Interviewer: The target is a DUF7344 domain-containing protein from Halobacteria: MAEPPSVDERYRLLASQRRRLVLEHLAGRANPVDLTALASAIATREQNHDTGHECVGHVAISLHHVHLPMLSQFGLLEYDAGATRIGSCPSRADARALTAL

The starting nanobody, numbered sequentially along its chain, is: QVQLQESGGGLVQAGGSLRLSCTTSGFTVNTNADSWFRQAPGEEREFVGAINTFLEKNDYADSVKGRFTISRDNAKNTFYLQMNSLKTEDTAVYYCAKTLQFELSRRPSDYSYWGQGTQVTVSS

Predicted starting complex, target first:
């Protein structure tokens, strides 16, 4: 069984500006978001905060390999790495597909 | 779109209890502060309390500390204000609010989403 994350781990999760921007971007959205669209939005927000000038491709790589898996592990979003899609609530059809895999 | 709706207000005698509910829709994550404010006629909106259940933090105004408790039910996308030992001074319109920030704040201007308000009247 999976152990629940400690309070310290939850604070560390939210310490990353990139992860915070992902959560802010997804707040209020009902529709799934694809990785490239998310990476573009995050890269723009990071430039506006003067916290980075990484290209969309580099942002997408870190989202795919690091940040989205971490956020998914904490139950804050669902990341389909194969489809590179981010969702907040799976549909009944999506739930079946995840269960079947 | 994010929407908040309060319910559970009404008339109650001093010393009594009441529980308000704030149903949220459109939020996909639960790492933000959940807050309650109140406003009596002719006064500014006053902070009542806030929690962040993901970070296990809370803050309450001195006037309600020990009497009021905020809680959240993630499965129902609802958070609550349990009000005990009510006083006539607690009479107000109560508003629920949420922010996209993770830090708790007592300032209404730090909250982006608001309900329409529910009346609580405490009779002597």
């Amino acid at each position: 069984m999976a152990e629940p994350p400690s309070v310290d781990e939850r604070y560390r999760l939210l310490a990353s500006q990139r992860r915070r921007l992902v959560l802010e971007h997804l707040a209020g959205r009902a529709n799934p978001v694809d990785l490239t669209a998310l990476a573009s939005a995050i890269a723009t927000r990071e430039q506006n905060h003067d916290t980075g000038h990484e290209c969309v491709g580099h942002v997408a790589i870190s989202l795919h390999h690091v940040h989205l898996p971490m956020l998914s592990q904490f139950g804050l979003l669902e990341y389909d790495a194969g489809a590179t899609r981010i969702g907040s609530c799976p549909s009944r059809a999506d739930a079946r597909a995840l269960t079947a895999l | 779109q994010v929407q908040l709706q309060e319910s559970g207000g009404g008339l109650v005698q001093a010393g009594g209890s009441l529980r308000l509910s704030c149903t949220t829709s459109g939020f996909t994550v639960n790492t933000n502060a959940d807050s309650w404010f109140r406003q009596a006629p002719g006064e500014e909106r006053e902070f009542v309390g806030a929690i962040n259940t993901f970070l296990e933090k809370n803050d309450y105004a001195d006037s309600v500390k020990g009497r009021f408790t905020i809680s959240r039910d993630n499965a129902k996308n609802t958070f609550y204000l349990q009000m005990n030992s009510l006083k006539t001074e607690d009479t107000a319109v109560y508003y629920c609010a949420k922010t996209l920030q993770f830090e708790l704040s007592r300032r209404p201007s730090d909250y982006s989403y608001w309900g329409q308000g529910t009346q609580v009247t405490v009779s002597s």

Designer: All structures and binding outcomes here are computed predictions, not measurements.

Interviewer: The first step is F54L. Binder Phe54, in CDR2, lies against target Arg10, Leu14 and Leu76, and its backbone hydrogen-bonds to that arginine. Does the substitution improve or worsen binding?

Designer: It worsens predicted binding, and the variant cannot be placed reliably on the target. Leucine is still hydrophobic, but probably covers this patch less well than a broad aromatic ring.

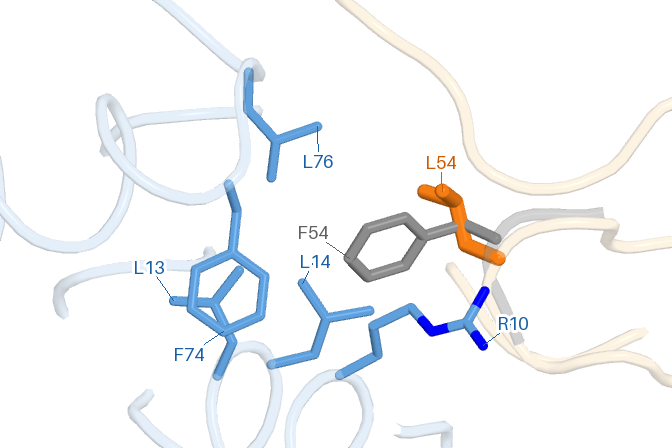
F54L is shown with the old side chain gray, the new one orange, and target Arg10, Leu14 and Leu76 blue. Only one of the repeated predictions is pictured each time, with dashes for its possible hydrogen bonds; the text counts only contacts that most of the models share.

Interviewer: In CDR1, binder Val29 touches target Leu23, while Thr31 meets target Leu14 and Leu76. Is V29L with T31I enhancing, neutral or detrimental?

Designer: Detrimental to predicted affinity, with no dependable pose. Larger side chains may crowd these leucines, though neither substitution can be singled out.

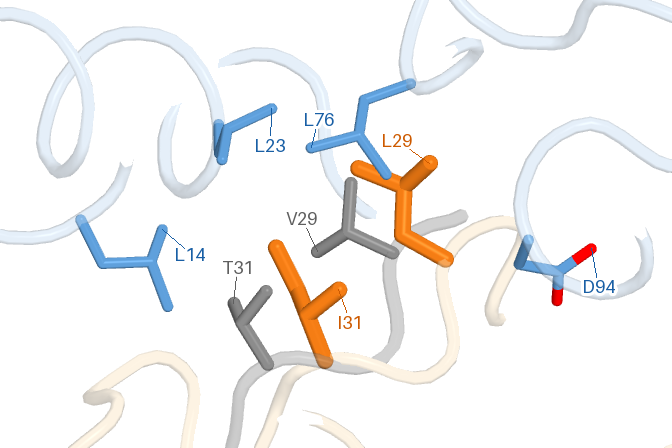
V29L and T31I appear with target Leu14, Leu23 and Leu76.

Interviewer: Binder Leu55 rests on target Arg10, Tyr11 and Leu14. Its CDR2 neighbor Glu56 touches target Val7 and forms a salt bridge with Arg10. Say we introduce L55F and E56D: gain, loss or no real change?

Designer: A predicted loss, and the binding arrangement is uncertain. The bulkier ring, the shorter acid or both may fit poorly around target Arg10. The starting design remains the current lead.

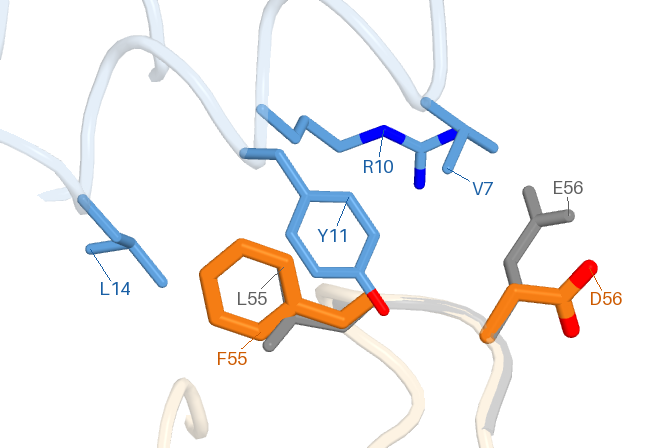
L55F and E56D are drawn beside target Val7, Arg10, Tyr11 and Leu14.

Interviewer: Binder Asn32, in CDR1, has no consistent target contact. Does N32F reduce the binder's hold?

Designer: No, the predicted hold becomes firmer. Phe32 reaches target Leu23 and Ala27, so an idle polar side chain gives way to a ring that probably buries more hydrophobic surface. This variant becomes the current lead.

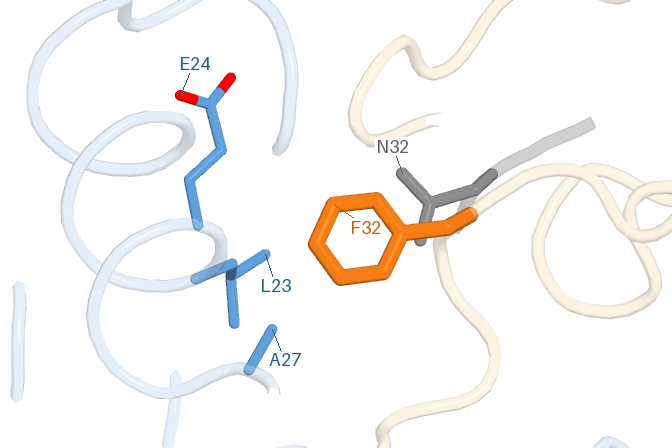
N32F is shown with target Leu23, Glu24 and Ala27.

Interviewer: Binder Gly26, in CDR1, grazes target Gly28 and Arg29. Phe102, in CDR3, contacts target Leu14, Arg20 and Leu23. Do G26R and F102Q improve or worsen binding?

Designer: They worsen predicted binding greatly, leaving no reliable pose. Glutamine may give up hydrophobic packing, and arginine may crowd or repel target Arg29, but their effects cannot be separated.

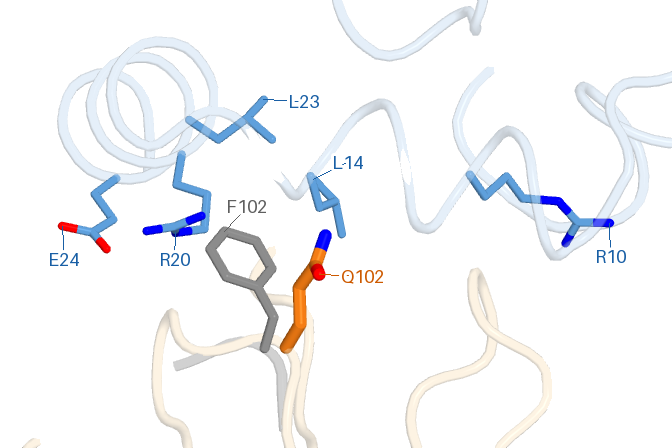
F102Q appears with target Leu14, Arg20 and Leu23.

Interviewer: In the current lead, Thr31 touches target Leu76. How would you classify T31N?

Designer: As detrimental in the prediction, with no trustworthy contacts to inspect. Threonine's compact shape and methyl group probably suit this leucine surface better than a polar amide.

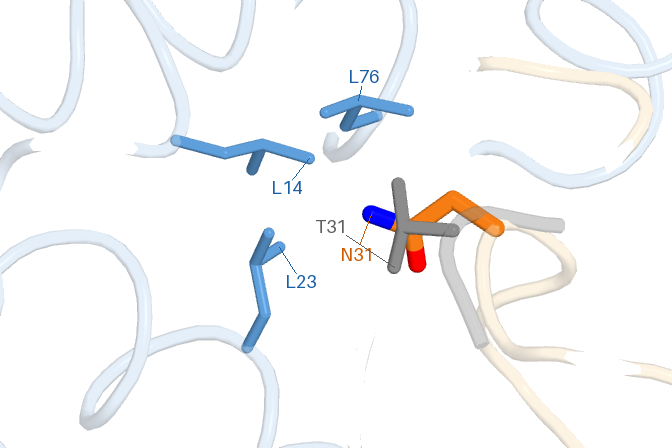
T31N is drawn with target Leu14, Leu23 and Leu76.

Interviewer: Binder Phe27, in CDR1, lies against target Leu26, Ala27, Gly28 and Ser88, with backbone-to-backbone hydrogen bonds to Gly28 and Arg29. Glu103, in CDR3, has no stable target contact. With F27W and E103R, is there a gain, a loss or no real change?

Designer: A large predicted loss, with no convincing placement. Tryptophan may be too big for this site, though the charge reversal in CDR3 could also contribute.

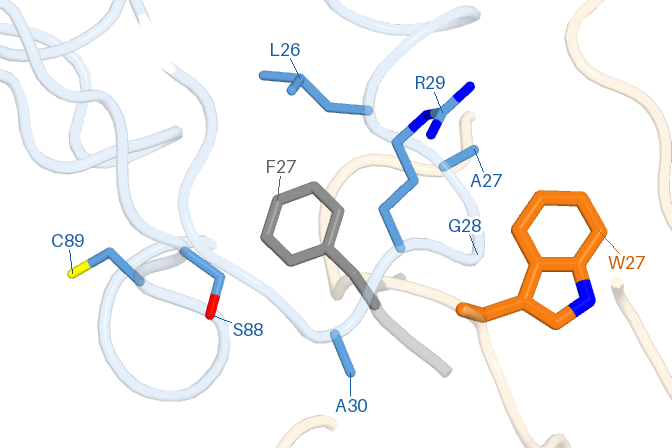
F27W is shown beside target Leu26, Gly28, Arg29 and Ser88.

Interviewer: The next step repeats F54L, now with binder Phe32 present. Phe54 contacts target Arg10, Leu13, Leu14 and Leu76 and keeps its backbone hydrogen bond. Is the hold reduced?

Designer: Yes, the predicted hold falls sharply, and the pose is again uncertain. The added ring in CDR1 apparently cannot compensate for losing this one.

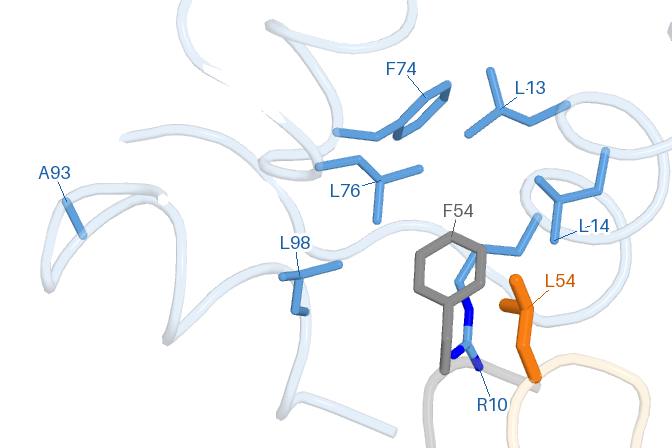
F54L appears among target Arg10, Leu13, Leu14, Phe74 and Leu76.

Interviewer: Binder Phe102 sits against target Leu14, Arg20 and Leu23. Does F102L improve or worsen binding?

Designer: It worsens predicted binding. The binder shifts, and Leu102 touches target Tyr11 and Leu14 but no longer Arg20 or Leu23. The ring probably spans these helical residues in a way leucine cannot.

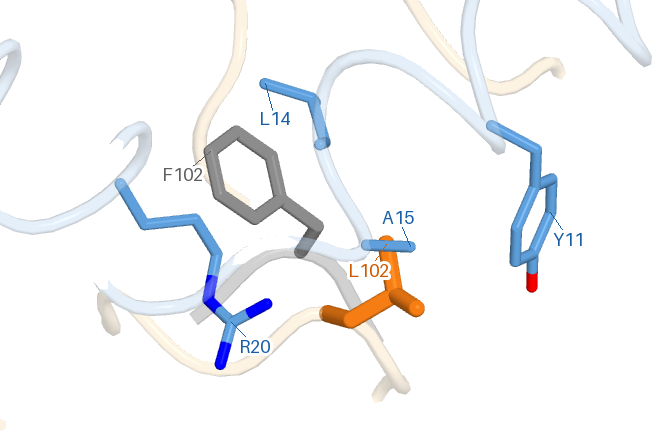
F102L is drawn with target Tyr11, Leu14 and Arg20.

Interviewer: Binder Asn30, in CDR1, contacts target Asp94, while Asn58, in CDR2, has no regular target partner. Is N30S with N58W enhancing, neutral or detrimental?

Designer: Enhancing, by prediction, and both are carried forward. Ser30 only brushes target Leu76, while Trp58 meets target Ala100. The pose shifts, bringing binder Val2 onto target Ala27 and binder Phe27 onto target Leu77 and Ile86. The extra hydrophobic packing may explain the gain, but this step alone credits neither substitution.

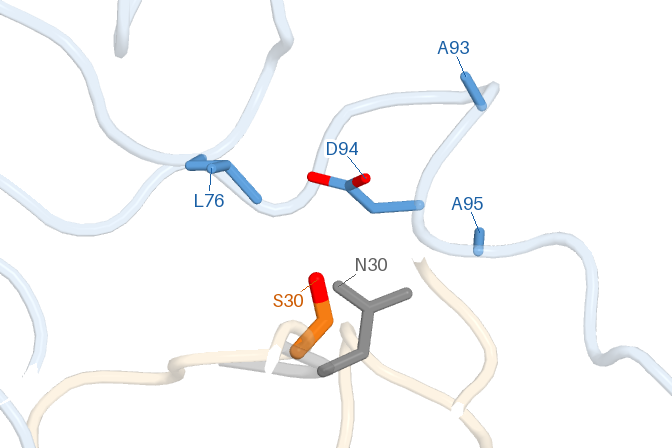
N30S is shown with target Leu76 and Asp94.

Interviewer: Binder Phe27 now contacts target Leu26, Arg29, Asn31, Leu77 and Ile86 through Ser88. Binder Leu55 still rests on target Arg10, Tyr11 and Leu14. Suppose we make F27S and L55M: gain, loss or no real change?

Designer: A predicted loss. Ser27 hydrogen-bonds to the target backbone at Gly28 and Arg29, but the ring's packing is gone. Met55 touches target Tyr11 and Leu14 and adds a backbone hydrogen bond to Tyr11, while binder Thr31 loses target Leu14. The polar contacts seem not to repay the lost packing, though either substitution could be responsible.

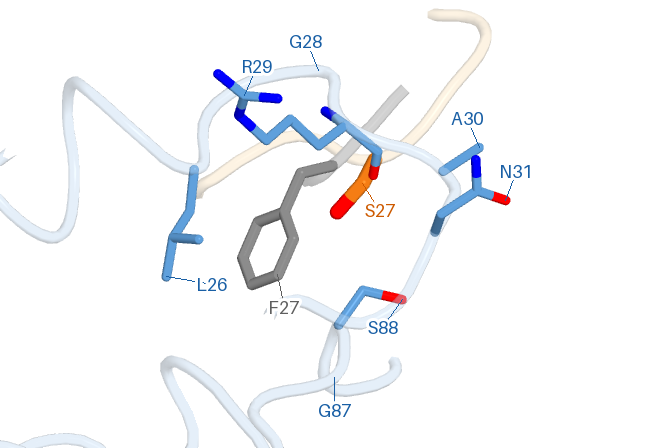
F27S appears beside target Leu26, Gly28, Arg29 and Ser88.

Interviewer: Binder Ser30 makes only glancing contact with target Leu76. Does reverting it with S30N reduce the hold?

Designer: No, the predicted hold is about the same, and the current lead keeps Ser30. Asn30 also just skims that leucine. Binder Val29 trades target Leu23 for Leu76, binder Leu100 gains target Ala27, and binder Phe27 loses target Ile86. Since the reversal costs little, N58W probably supplies the earlier gain.

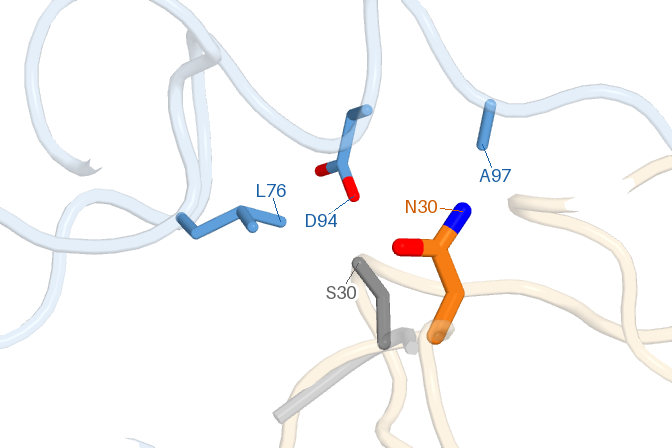
S30N is drawn near target Leu76, Asp94 and Ala97.

Interviewer: Binder Phe27 has its site around target Leu26 and Leu77. Binder Glu56 touches target Val7, Arg10 and Leu98, pairing with the arginine's charge. Do F27L and E56H improve or worsen binding?

Designer: They worsen predicted binding severely, and no clear pose emerges. Removing both an aromatic ring and a negative charge could weaken two separate attachment points, in unknown proportions.

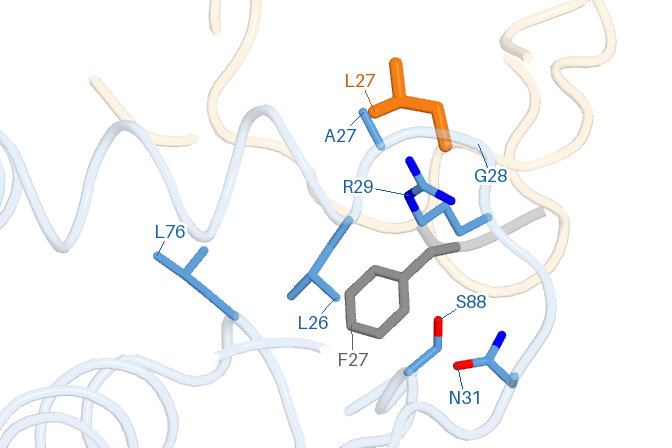
F27L is shown with target Leu26, Gly28, Arg29 and Ser88.

Interviewer: Binder Thr99, in CDR3, makes no persistent target contact. How do you classify T99K?

Designer: As enhancing predicted affinity, so it joins the current lead. Lys99 makes no persistent contact either. Binder Phe27 and Phe32 gain target Ala27, and binder Val29 gains target Leu76, while Phe27 stops packing against target Arg29, Ile86 and Gly87. An indirect effect on the loops is possible, but the contacts do not explain the gain.

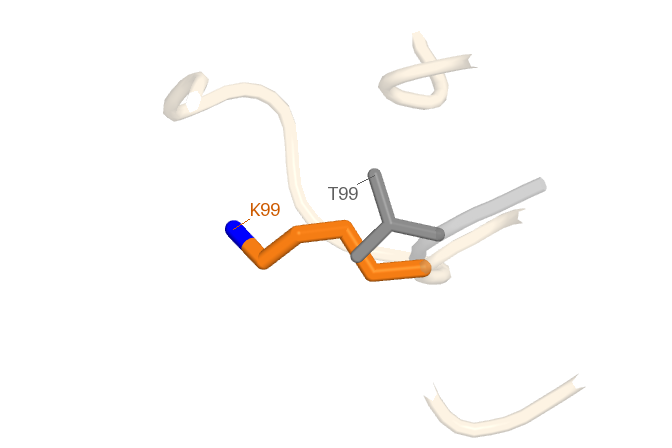
T99K is shown with no target residue close enough to draw.

Interviewer: Binder Thr31 now touches target Leu14, Leu23 and Leu76, and binder Glu56 retains its salt bridge to target Arg10. Say we combine T31I and E56D: gain, loss or no real change?

Designer: A large predicted loss. Ile31 keeps only target Leu23, and Asp56 touches target Val7 without the salt bridge. The binder shifts, picking up contacts with target Tyr11 and Glu24, but binder Phe27 loses both backbone hydrogen bonds. The pair seems to pull CDR1 out of position.

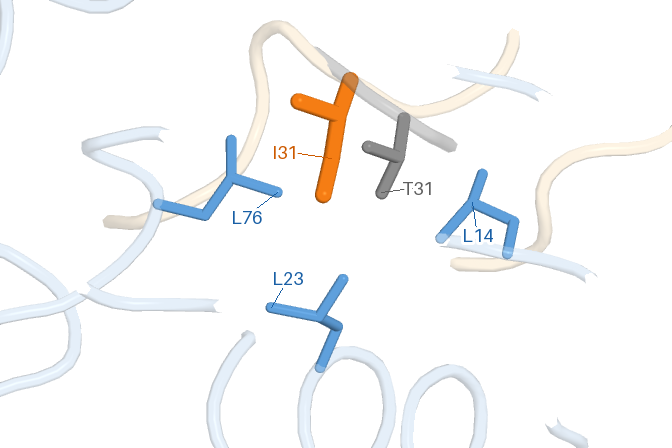
T31I appears with target Leu14, Leu23 and Leu76.

Interviewer: Does E56D alone, shortening the binder acid that pairs with target Arg10, reduce the hold?

Designer: No, the predicted hold is essentially unaffected, and the current lead keeps Glu56. The pose shifts, but Asp56 still forms the salt bridge, so charge may matter more than length. That implicates T31I in the previous loss, either by itself or through the combination.

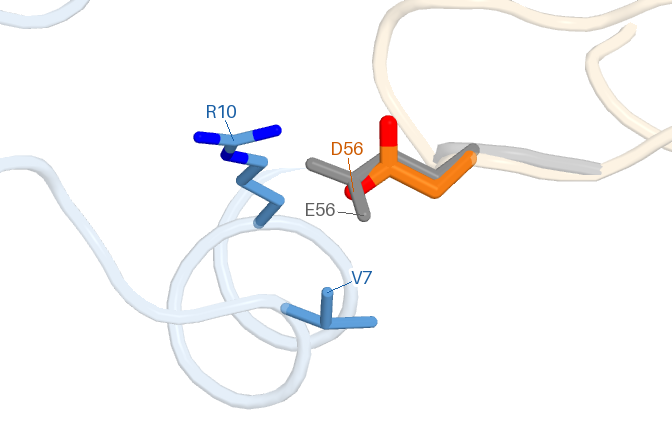
E56D is drawn beside target Val7 and Arg10.

Interviewer: Binder Phe27 contacts target Leu26, Ala27, Leu77 and Ser88, while binder Phe54 meets target Arg10, Leu13, Leu14, Phe74 and Leu76. Do F27I and F54R improve or worsen binding?

Designer: Predicted binding is far worse, with no credible pose. Arginine would bring a positive charge into a hydrophobic patch beside target Arg10, and isoleucine may underfill the other site. Either or both could account for it.

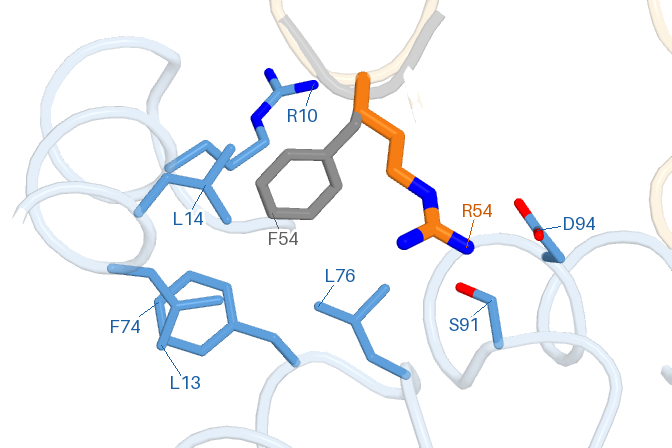
F54R is shown among target Arg10, Leu13, Leu14, Phe74 and Leu76.

Interviewer: F27E alone replaces the binder ring lying against target Leu26, Ala27, Leu77 and Ser88. Enhancing, neutral or detrimental?

Designer: Strongly detrimental to predicted affinity, and the binder's placement is unresolved. A carboxylate is probably costly to bury against those leucines and cannot replace the ring's packing.

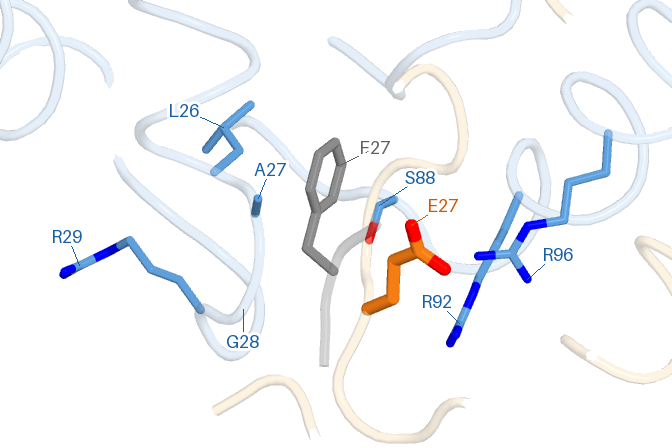
F27E appears with target Leu26, Ala27, Arg29 and Ser88.

Interviewer: Which design is best overall?

Designer: The one carrying N30S, N32F, N58W and T99K. Its predicted binding is far better than the starting design's, with moderate confidence in the modelled interface. Its sequence is: QVQLQESGGGLVQAGGSLRLSCTTSGFTVSTFADSWFRQAPGEEREFVGAINTFLEKWDYADSVKGRFTISRDNAKNTFYLQMNSLKTEDTAVYYCAKKLQFELSRRPSDYSYWGQGTQVTVSS

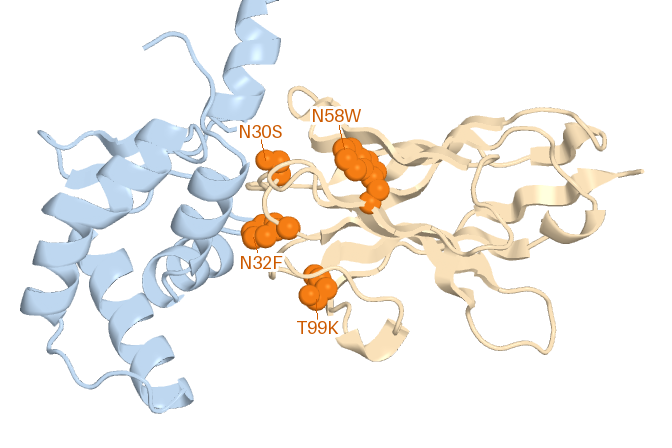
The final complex shows the target in pale blue and the binder in pale orange, with side chains that differ from the start as orange spheres.

Interviewer: What does this target want from a binder?

Designer: The predictions favor aromatic rings from all three binder loops on a largely hydrophobic surface. Binder Phe27 covers target Leu26 and Leu77 while its backbone pairs with target Gly28 and Arg29. Binder Phe32 covers target Leu23 and Ala27, Phe54 fills the patch around target Leu13, Leu14, Phe74 and Leu76, and Phe102 spans target Leu14 and Arg20.

Around those rings, they favor a compact threonine at binder position 31 and an acid at 56 facing target Arg10. Binder Val29 and Leu55 add hydrophobic contacts, though neither is varied alone. Binder Trp58 and Lys99 are also favored, possibly indirectly, since neither has a steady contact in the final interface. Position 30 accepts serine or asparagine.

The predictions argue against leucine at binder positions 54 or 102, glutamate at 27, and asparagine or probably isoleucine at 31. Every other replacement of binder Phe27 also fares worse, though always alongside a second substitution. Where a ring spans several target residues, simply staying hydrophobic appears not to be enough.